Client: The target is an F-box domain-containing protein from Mycena sanguinolenta.

Target sequence: MSLSNSPIRALLVDPVEEVVRIDAQIAEIELALSQLKEKRALLQAPIDAHKALVSPMRLVPQEILQAIFLSCLPSQHNALIDFNEAPLLLGRVCRHWRSVAYSTPILWSSMHIPPLPERSALPHVLLKQERLVAAWLERSTTCPLSISLFDGFNHATSNPNLGKHLLIL

Starting minibinder sequence: DEEEEEELEDEYLARIFKLILEALRKKKRKKATLKLAKELLKIAKEAGSPKAAKAIEEFLKEYEEEIEEEEEE

Predicted starting complex, target first:
Amino acid sequence: MSLSNSPIRALLVDPVEEVVRIDAQIAEIELALSQLKEKRALLQAPIDAHKALVSPMRLVPQEILQAIFLSCLPSQHNALIDFNEAPLLLGRVCRHWRSVAYSTPILWSSMHIPPLPERSALPHVLLKQERLVAAWLERSTTCPLSISLFDGFNHATSNPNLGKHLLIL
Amino acid sequence: DEEEEEELEDEYLARIFKLILEALRKKKRKKATLKLAKELLKIAKEAGSPKAAKAIEEFLKEYEEEIEEEEEE
């Protein structure tokens, strides 16, 4: 196990190749950091909102909170199965918001089912998506549904506005 | 490998479409459920997904019988 600590091996390392490896590692860390910062910002925004309104939010009628939740839904496409967007995001703020969101069927009355990703049709990814769809449909109770699908599932664009809309009343 | 991926996609589509159709059946929307089943069958055939297509055809057969029984009451 001393091969990695050998001075001779260190002397054989090409500095140019080592810089390239370090730059690649830096790029990976920067990507991970960016993703964590985005996730933190998404989590922090509802936390900050909750802290600022904790006492007043206990006094706010549930109907007002539900209206706020409705305003968080996308306006130009059906809701994505994405924990960084409403309605899934709303359940990540706190238990109270999750309880209200999960019991507000209109929030779950629209969804976009994305095409299968070309590189990651792994069984556990497919199973997770199936479970999310099942939960979404359950939460919609008796509300009319708006469901959109990408046409053909053939590595088409991931833009939800280009998907085929299946309006269900 | 590609055949295994296509089989997984077919099974996924079958399960997803079945979930959607069952949810509509529970909402008791006869016309909407039949319309959606026909649209999903078209999508399954275009995607080359025979298990999904078969699942929808079986749903249609069962559901059409259910509707006929309700109308006889």

Consultant: Every structure and every effect on binding discussed here comes from computation rather than measurement.

Client: What does the binder mutation Y12N do?

Consultant: It is predicted to impair binding, so the starting design remains the reference, the best design so far. Y12, in the binder's first helix, lies against target L116, L126 and Q129 and hydrogen bonds to Q129. The mutant cannot be placed reliably, but asparagine is probably too small and polar to cover that partly hydrophobic patch.

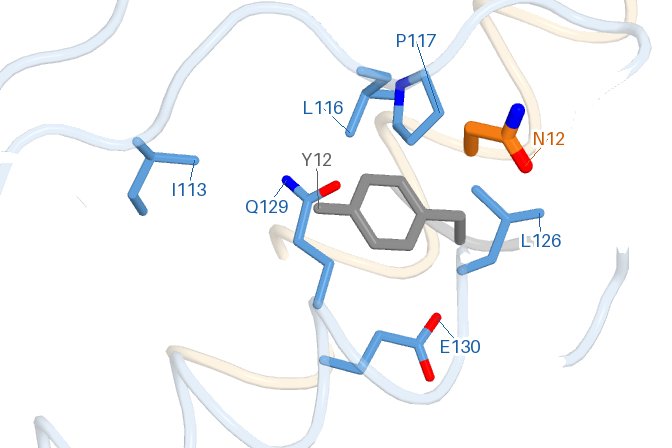
Y12N near target L116, L126 and Q129, with the old side chain gray, the new one orange and target residues blue. Here and below, any dashes link polar atoms that lie close in one sampled model; a bond that most other predictions lack is treated as absent in the text.

Client: What about F17W, in the same helix?

Consultant: Predicted affinity falls, and F17 stays. The phenylalanine only grazes target L149, and the modelled arrangement with tryptophan is uncertain. The larger ring may be hard to accommodate, though the contacts don't establish that.

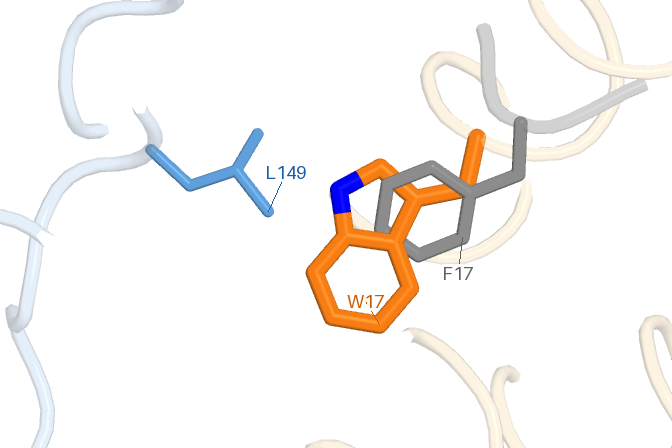
F17W beside target L149.

Client: And K27R, toward the end of that helix?

Consultant: K27R is predicted to stabilize the complex greatly, and this mutant becomes the reference. Both side chains hydrogen bond to target S140 and the backbone of T141 and C143, and both rest on T142 and L145. The binder shifts, bringing its I43 onto target H165 and separating its K42 from the like-charged target K164, while its R29 loses a backbone hydrogen bond to target L169. Arginine's broad guanidinium group may engage the target loop with better geometry, and the shift may contribute too.

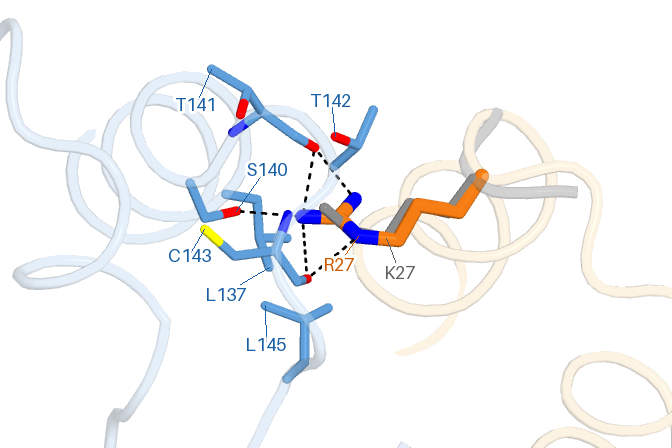
K27R with target S140, T141, T142, C143 and L145.

Client: What happens with R27A?

Consultant: Predicted affinity falls sharply, so R27 is kept. Alanine merely brushes target T141, giving up all of arginine's hydrogen bonds. The binder moves again: its R29 reaches target T141 and T142, but its Y12, I16 and L24 lose packing against target Q129, V133 and L169, respectively. This suggests that a long hydrogen-bond donor at position 27 anchors the helix.

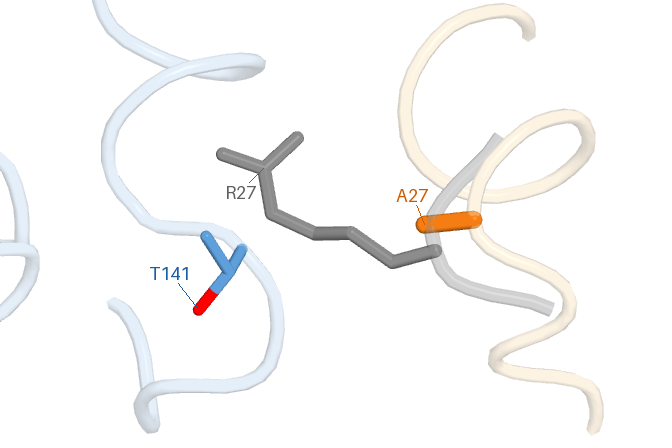
R27A near target T141, with the old binder laid onto the new pose.

Client: How does E5Q fare, at the helix's other end?

Consultant: It is predicted to improve binding and joins the reference. E5 only skims target E118, R119 and A121, whereas Q5 hydrogen bonds to the A121 backbone, and binder L8 now meets target P123. The benefit could come from the new bond or from removing a negative charge near target E118.

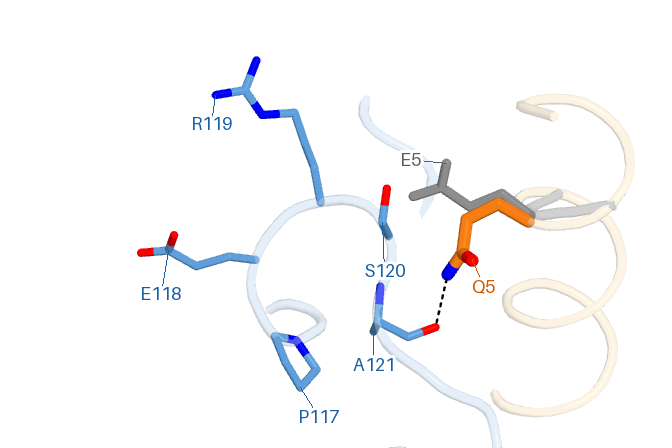
E5Q alongside target E118, R119, S120 and A121.

Client: What does A23V do?

Consultant: It is predicted to destabilize the complex severely, and the reference keeps A23. Either residue at this first-helix position sits against target L137, so the contacts alone don't explain it. Perhaps the space admits only a methyl group; valine's branching also suits a helix less well.

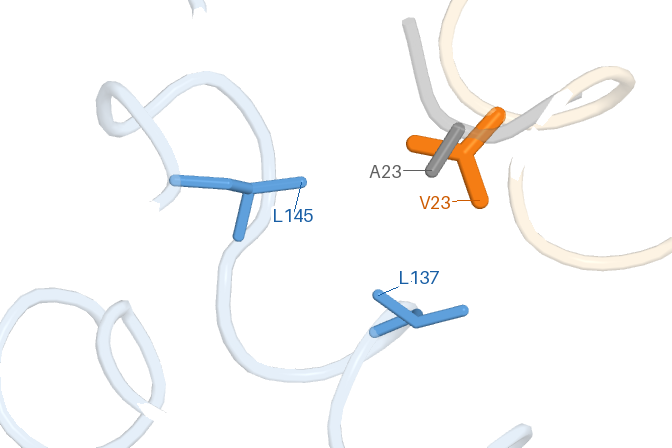
A23V with target L137 and L145.

Client: And L13K, in the middle of the first helix?

Consultant: Predicted affinity rises, making this mutant the reference. L13 has no consistent target contact in the preceding reference, while K13 lies against target F153. Binder I16 and F17 also gain contact with F153, and binder L8 with target L126. Lysine's long, flexible hydrocarbon stem plausibly reaches the aromatic ring more easily than branched leucine does.

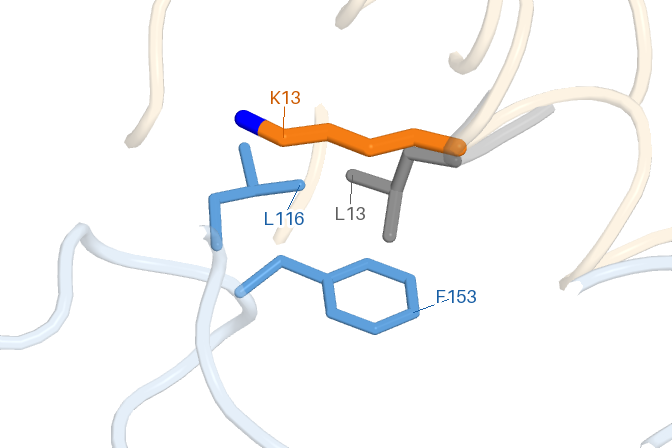
L13K near target L116 and F153.

Client: What about L24A, further along?

Consultant: That is predicted to be helpful, and it is carried forward. Alanine keeps leucine's contact with target L169, which binder I20 and R27 now touch as well. Binder L40, in the second helix, gains target L167, although I20 leaves target I113. The smaller side chain seems to let this target strand settle against both helices.

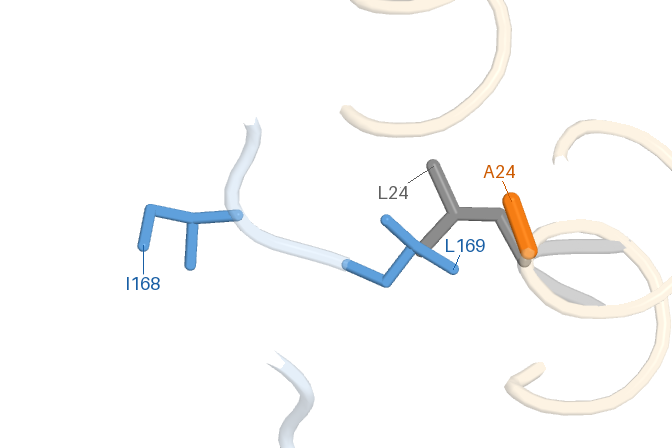
L24A beside target I168 and L169.

Client: How does K13M compare with that reference?

Consultant: Predicted affinity is essentially unchanged, so K13 stays. Methionine retains the contact with target F153 but lacks lysine's hydrogen bond to target N154, while binder F17 picks up target L149. A long, unbranched side chain apparently matters more here than a positive charge.

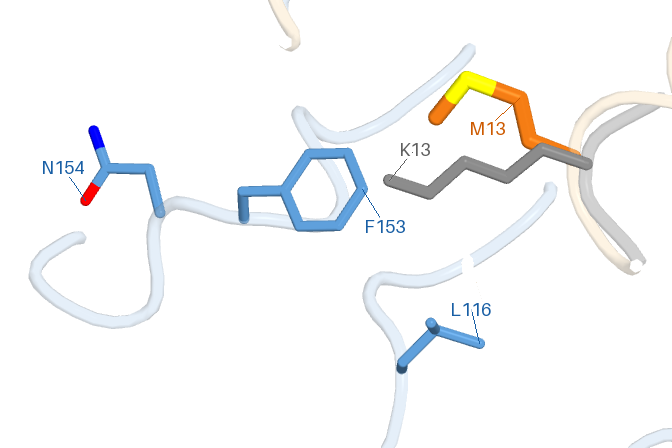
K13M with target L116, F153 and N154.

Client: And L8V, early in the first helix?

Consultant: It is predicted to be harmless, with no gain to carry forward. L8 rests on target P123 and L126, which the shorter valine hardly reaches. That packing therefore seems to contribute little.

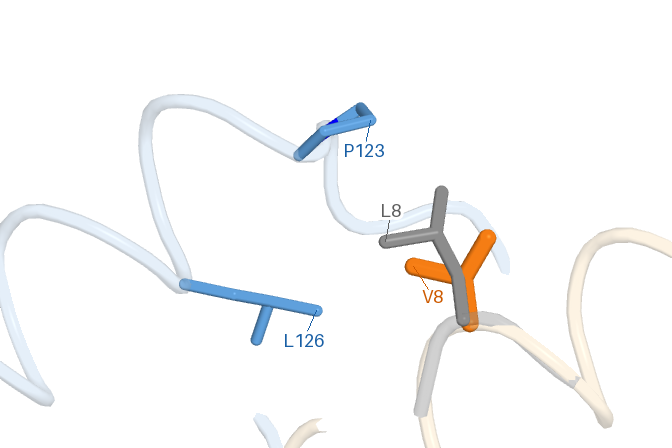
L8V near target P123 and L126.

Client: What about R29K, in the loop between the binder's helices?

Consultant: Predicted binding holds about level, and the reference stands. R29 has only a glancing contact with target L169, and lysine finds no lasting partner. The swap preserves the positive charge and has little packing to disturb.

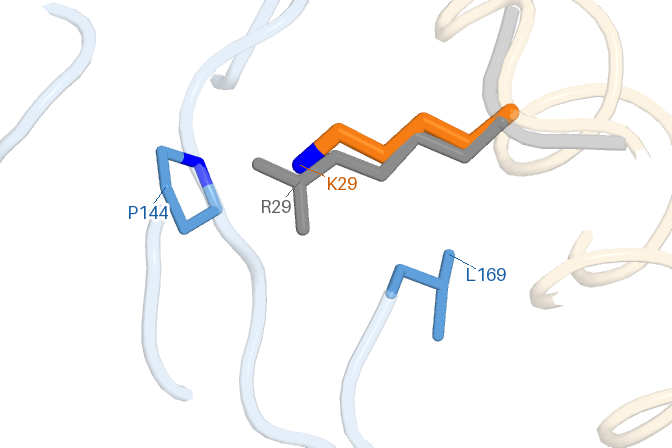
R29K with target P144 and L169.

Client: And R29M?

Consultant: This one is predicted to be harmful and is not kept. Methionine actually makes fuller contact with target L169, so the contacts don't account for the loss. Since lysine is tolerated, this loop position may prefer a positive or water-friendly side chain.

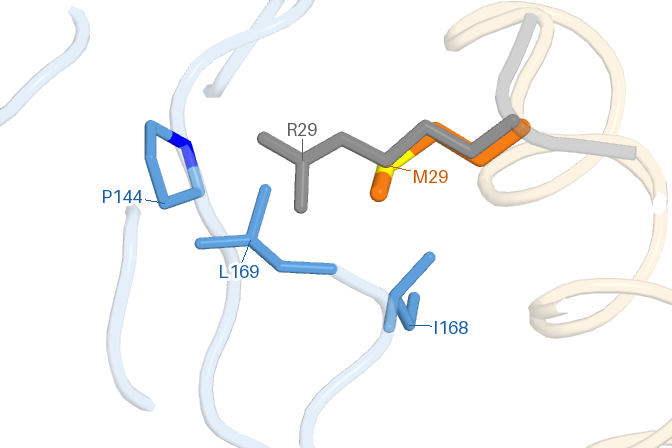
R29M with target P144, I168 and L169.

Client: What does Y12E do?

Consultant: It is predicted to impair binding badly, so Y12 remains. In the reference, the tyrosine nestles among target L116, L126, Q129, E130 and F153. No dependable binding arrangement emerges for the mutant. As with asparagine, losing the ring probably strips away broad packing, and glutamate may also be repelled by target E130.

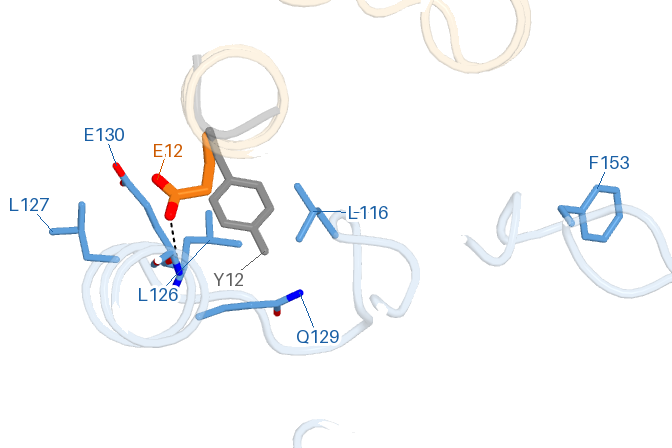
Y12E among target L116, L126, Q129, E130 and F153.

Client: How about R27E?

Consultant: Predicted affinity falls steeply, and the reference keeps R27. Glutamate touches target T142 and P144 and hydrogen bonds to the L145 backbone, but arginine's bonds to S140, T141 and C143 disappear. Binder I20 also trades target L169 for I113. The target loop likely offers oxygen atoms that need donors, which lysine and arginine supply and alanine and glutamate side chains cannot.

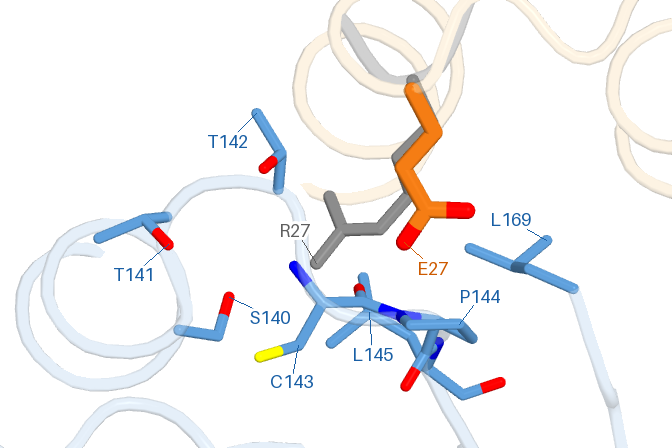
R27E beside target S140, T141, T142, C143, P144 and L145.

Client: What happens with R15L, also in the first helix?

Consultant: The mutation is predicted to destabilize the complex and is dropped. R15 lies against target E130 and forms a salt bridge with it; leucine touches E130 and L126 but cannot pair with the charge. Nearby contacts rearrange, with binder Y12 exchanging target E130 for P114 and P115, and binder K13 leaving target F153. The added packing apparently fails to make up for the salt bridge and the other losses.

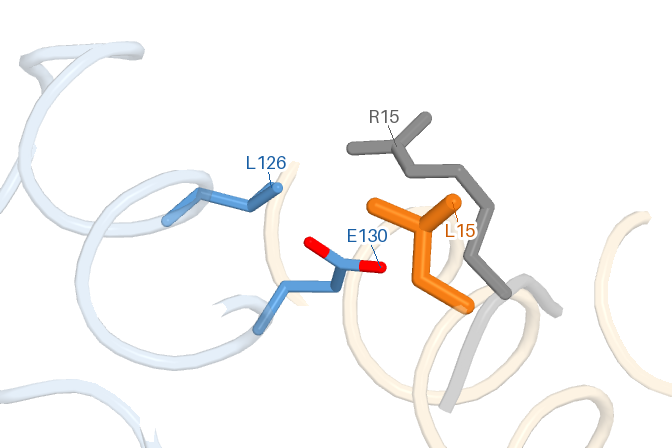
R15L with target L126 and E130.

Client: And Q5L?

Consultant: It makes no appreciable difference to predicted affinity, so Q5 is retained. Glutamine touches target S120 and bonds to the A121 backbone, while leucine has no persistent contact. Because that bond proves dispensable in the model, the earlier gain from E5Q more likely reflects removal of the negative charge.

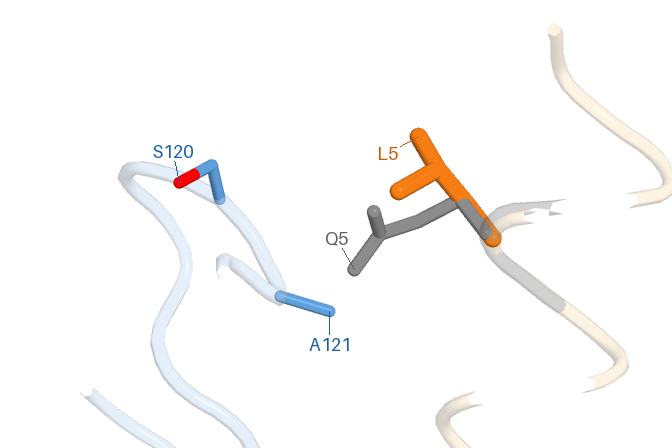
Q5L near target S120 and A121.

Client: What about E9Q, one helical turn along?

Consultant: It is predicted to be neutral, leaving the reference as it is. E9 lies on target L116 and hydrogen bonds to target H155, whereas glutamine just brushes L116 and P117. Binder Q5 gains packing with target A121, and binder L8 loses target P123. Either these contacts matter little or the changes offset each other.

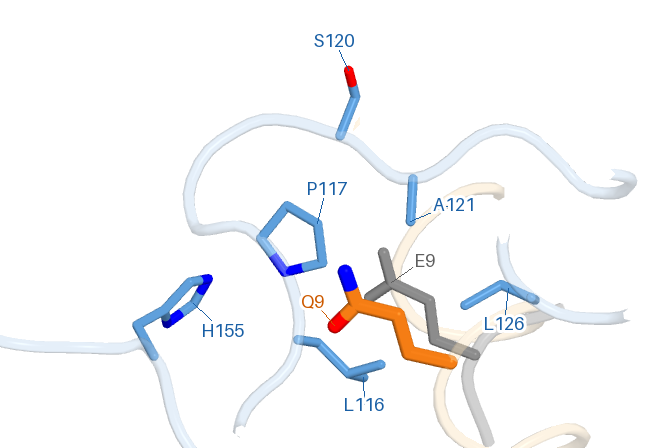
E9Q with target L116, P117 and H155.

Client: Which design comes out best overall?

Consultant: The reference carrying E5Q/L13K/L24A/K27R, which is predicted to bind far better than the starting design.

Its sequence is: DEEEQEELEDEYKARIFKLILEAARKRKRKKATLKLAKELLKIAKEAGSPKAAKAIEEFLKEYEEEIEEEEEE

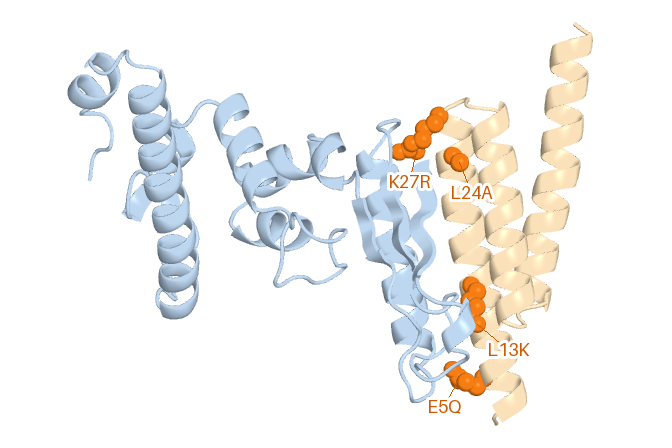
The whole final complex, with the target pale blue, the binder pale orange and the side chains of E5Q/L13K/L24A/K27R as orange spheres.

Client: So what does this target want from a binder?

Consultant: The predictions favor a helix held at two main points. Binder position 27 needs a long hydrogen-bond donor for target S140, T141 and C143, with arginine the best of those tried. Position 12 favors tyrosine, whose ring spans the patch around target L116, L126 and F153. Between them, binder R15 supplies a positive partner for target E130, and position 13 suits a long, flexible chain, lysine or methionine, against target F153.

Small side chains are favored at binder positions 23 and 24, where alanines face target L137 and L169. Binder I16, L19 and I20 add hydrophobic packing, as do L36, L40 and I43 from the second helix, though no mutant tests them. Positions 8 and 9 tolerate conservative changes, and position 5 accepts either uncharged residue tried.

The predictions argue against shortening or acidifying binder positions 12 and 27, enlarging A23 to valine or F17 to tryptophan, leaving glutamate at position 5, and replacing R15 or R29 with a hydrophobic residue, even when it adds packing.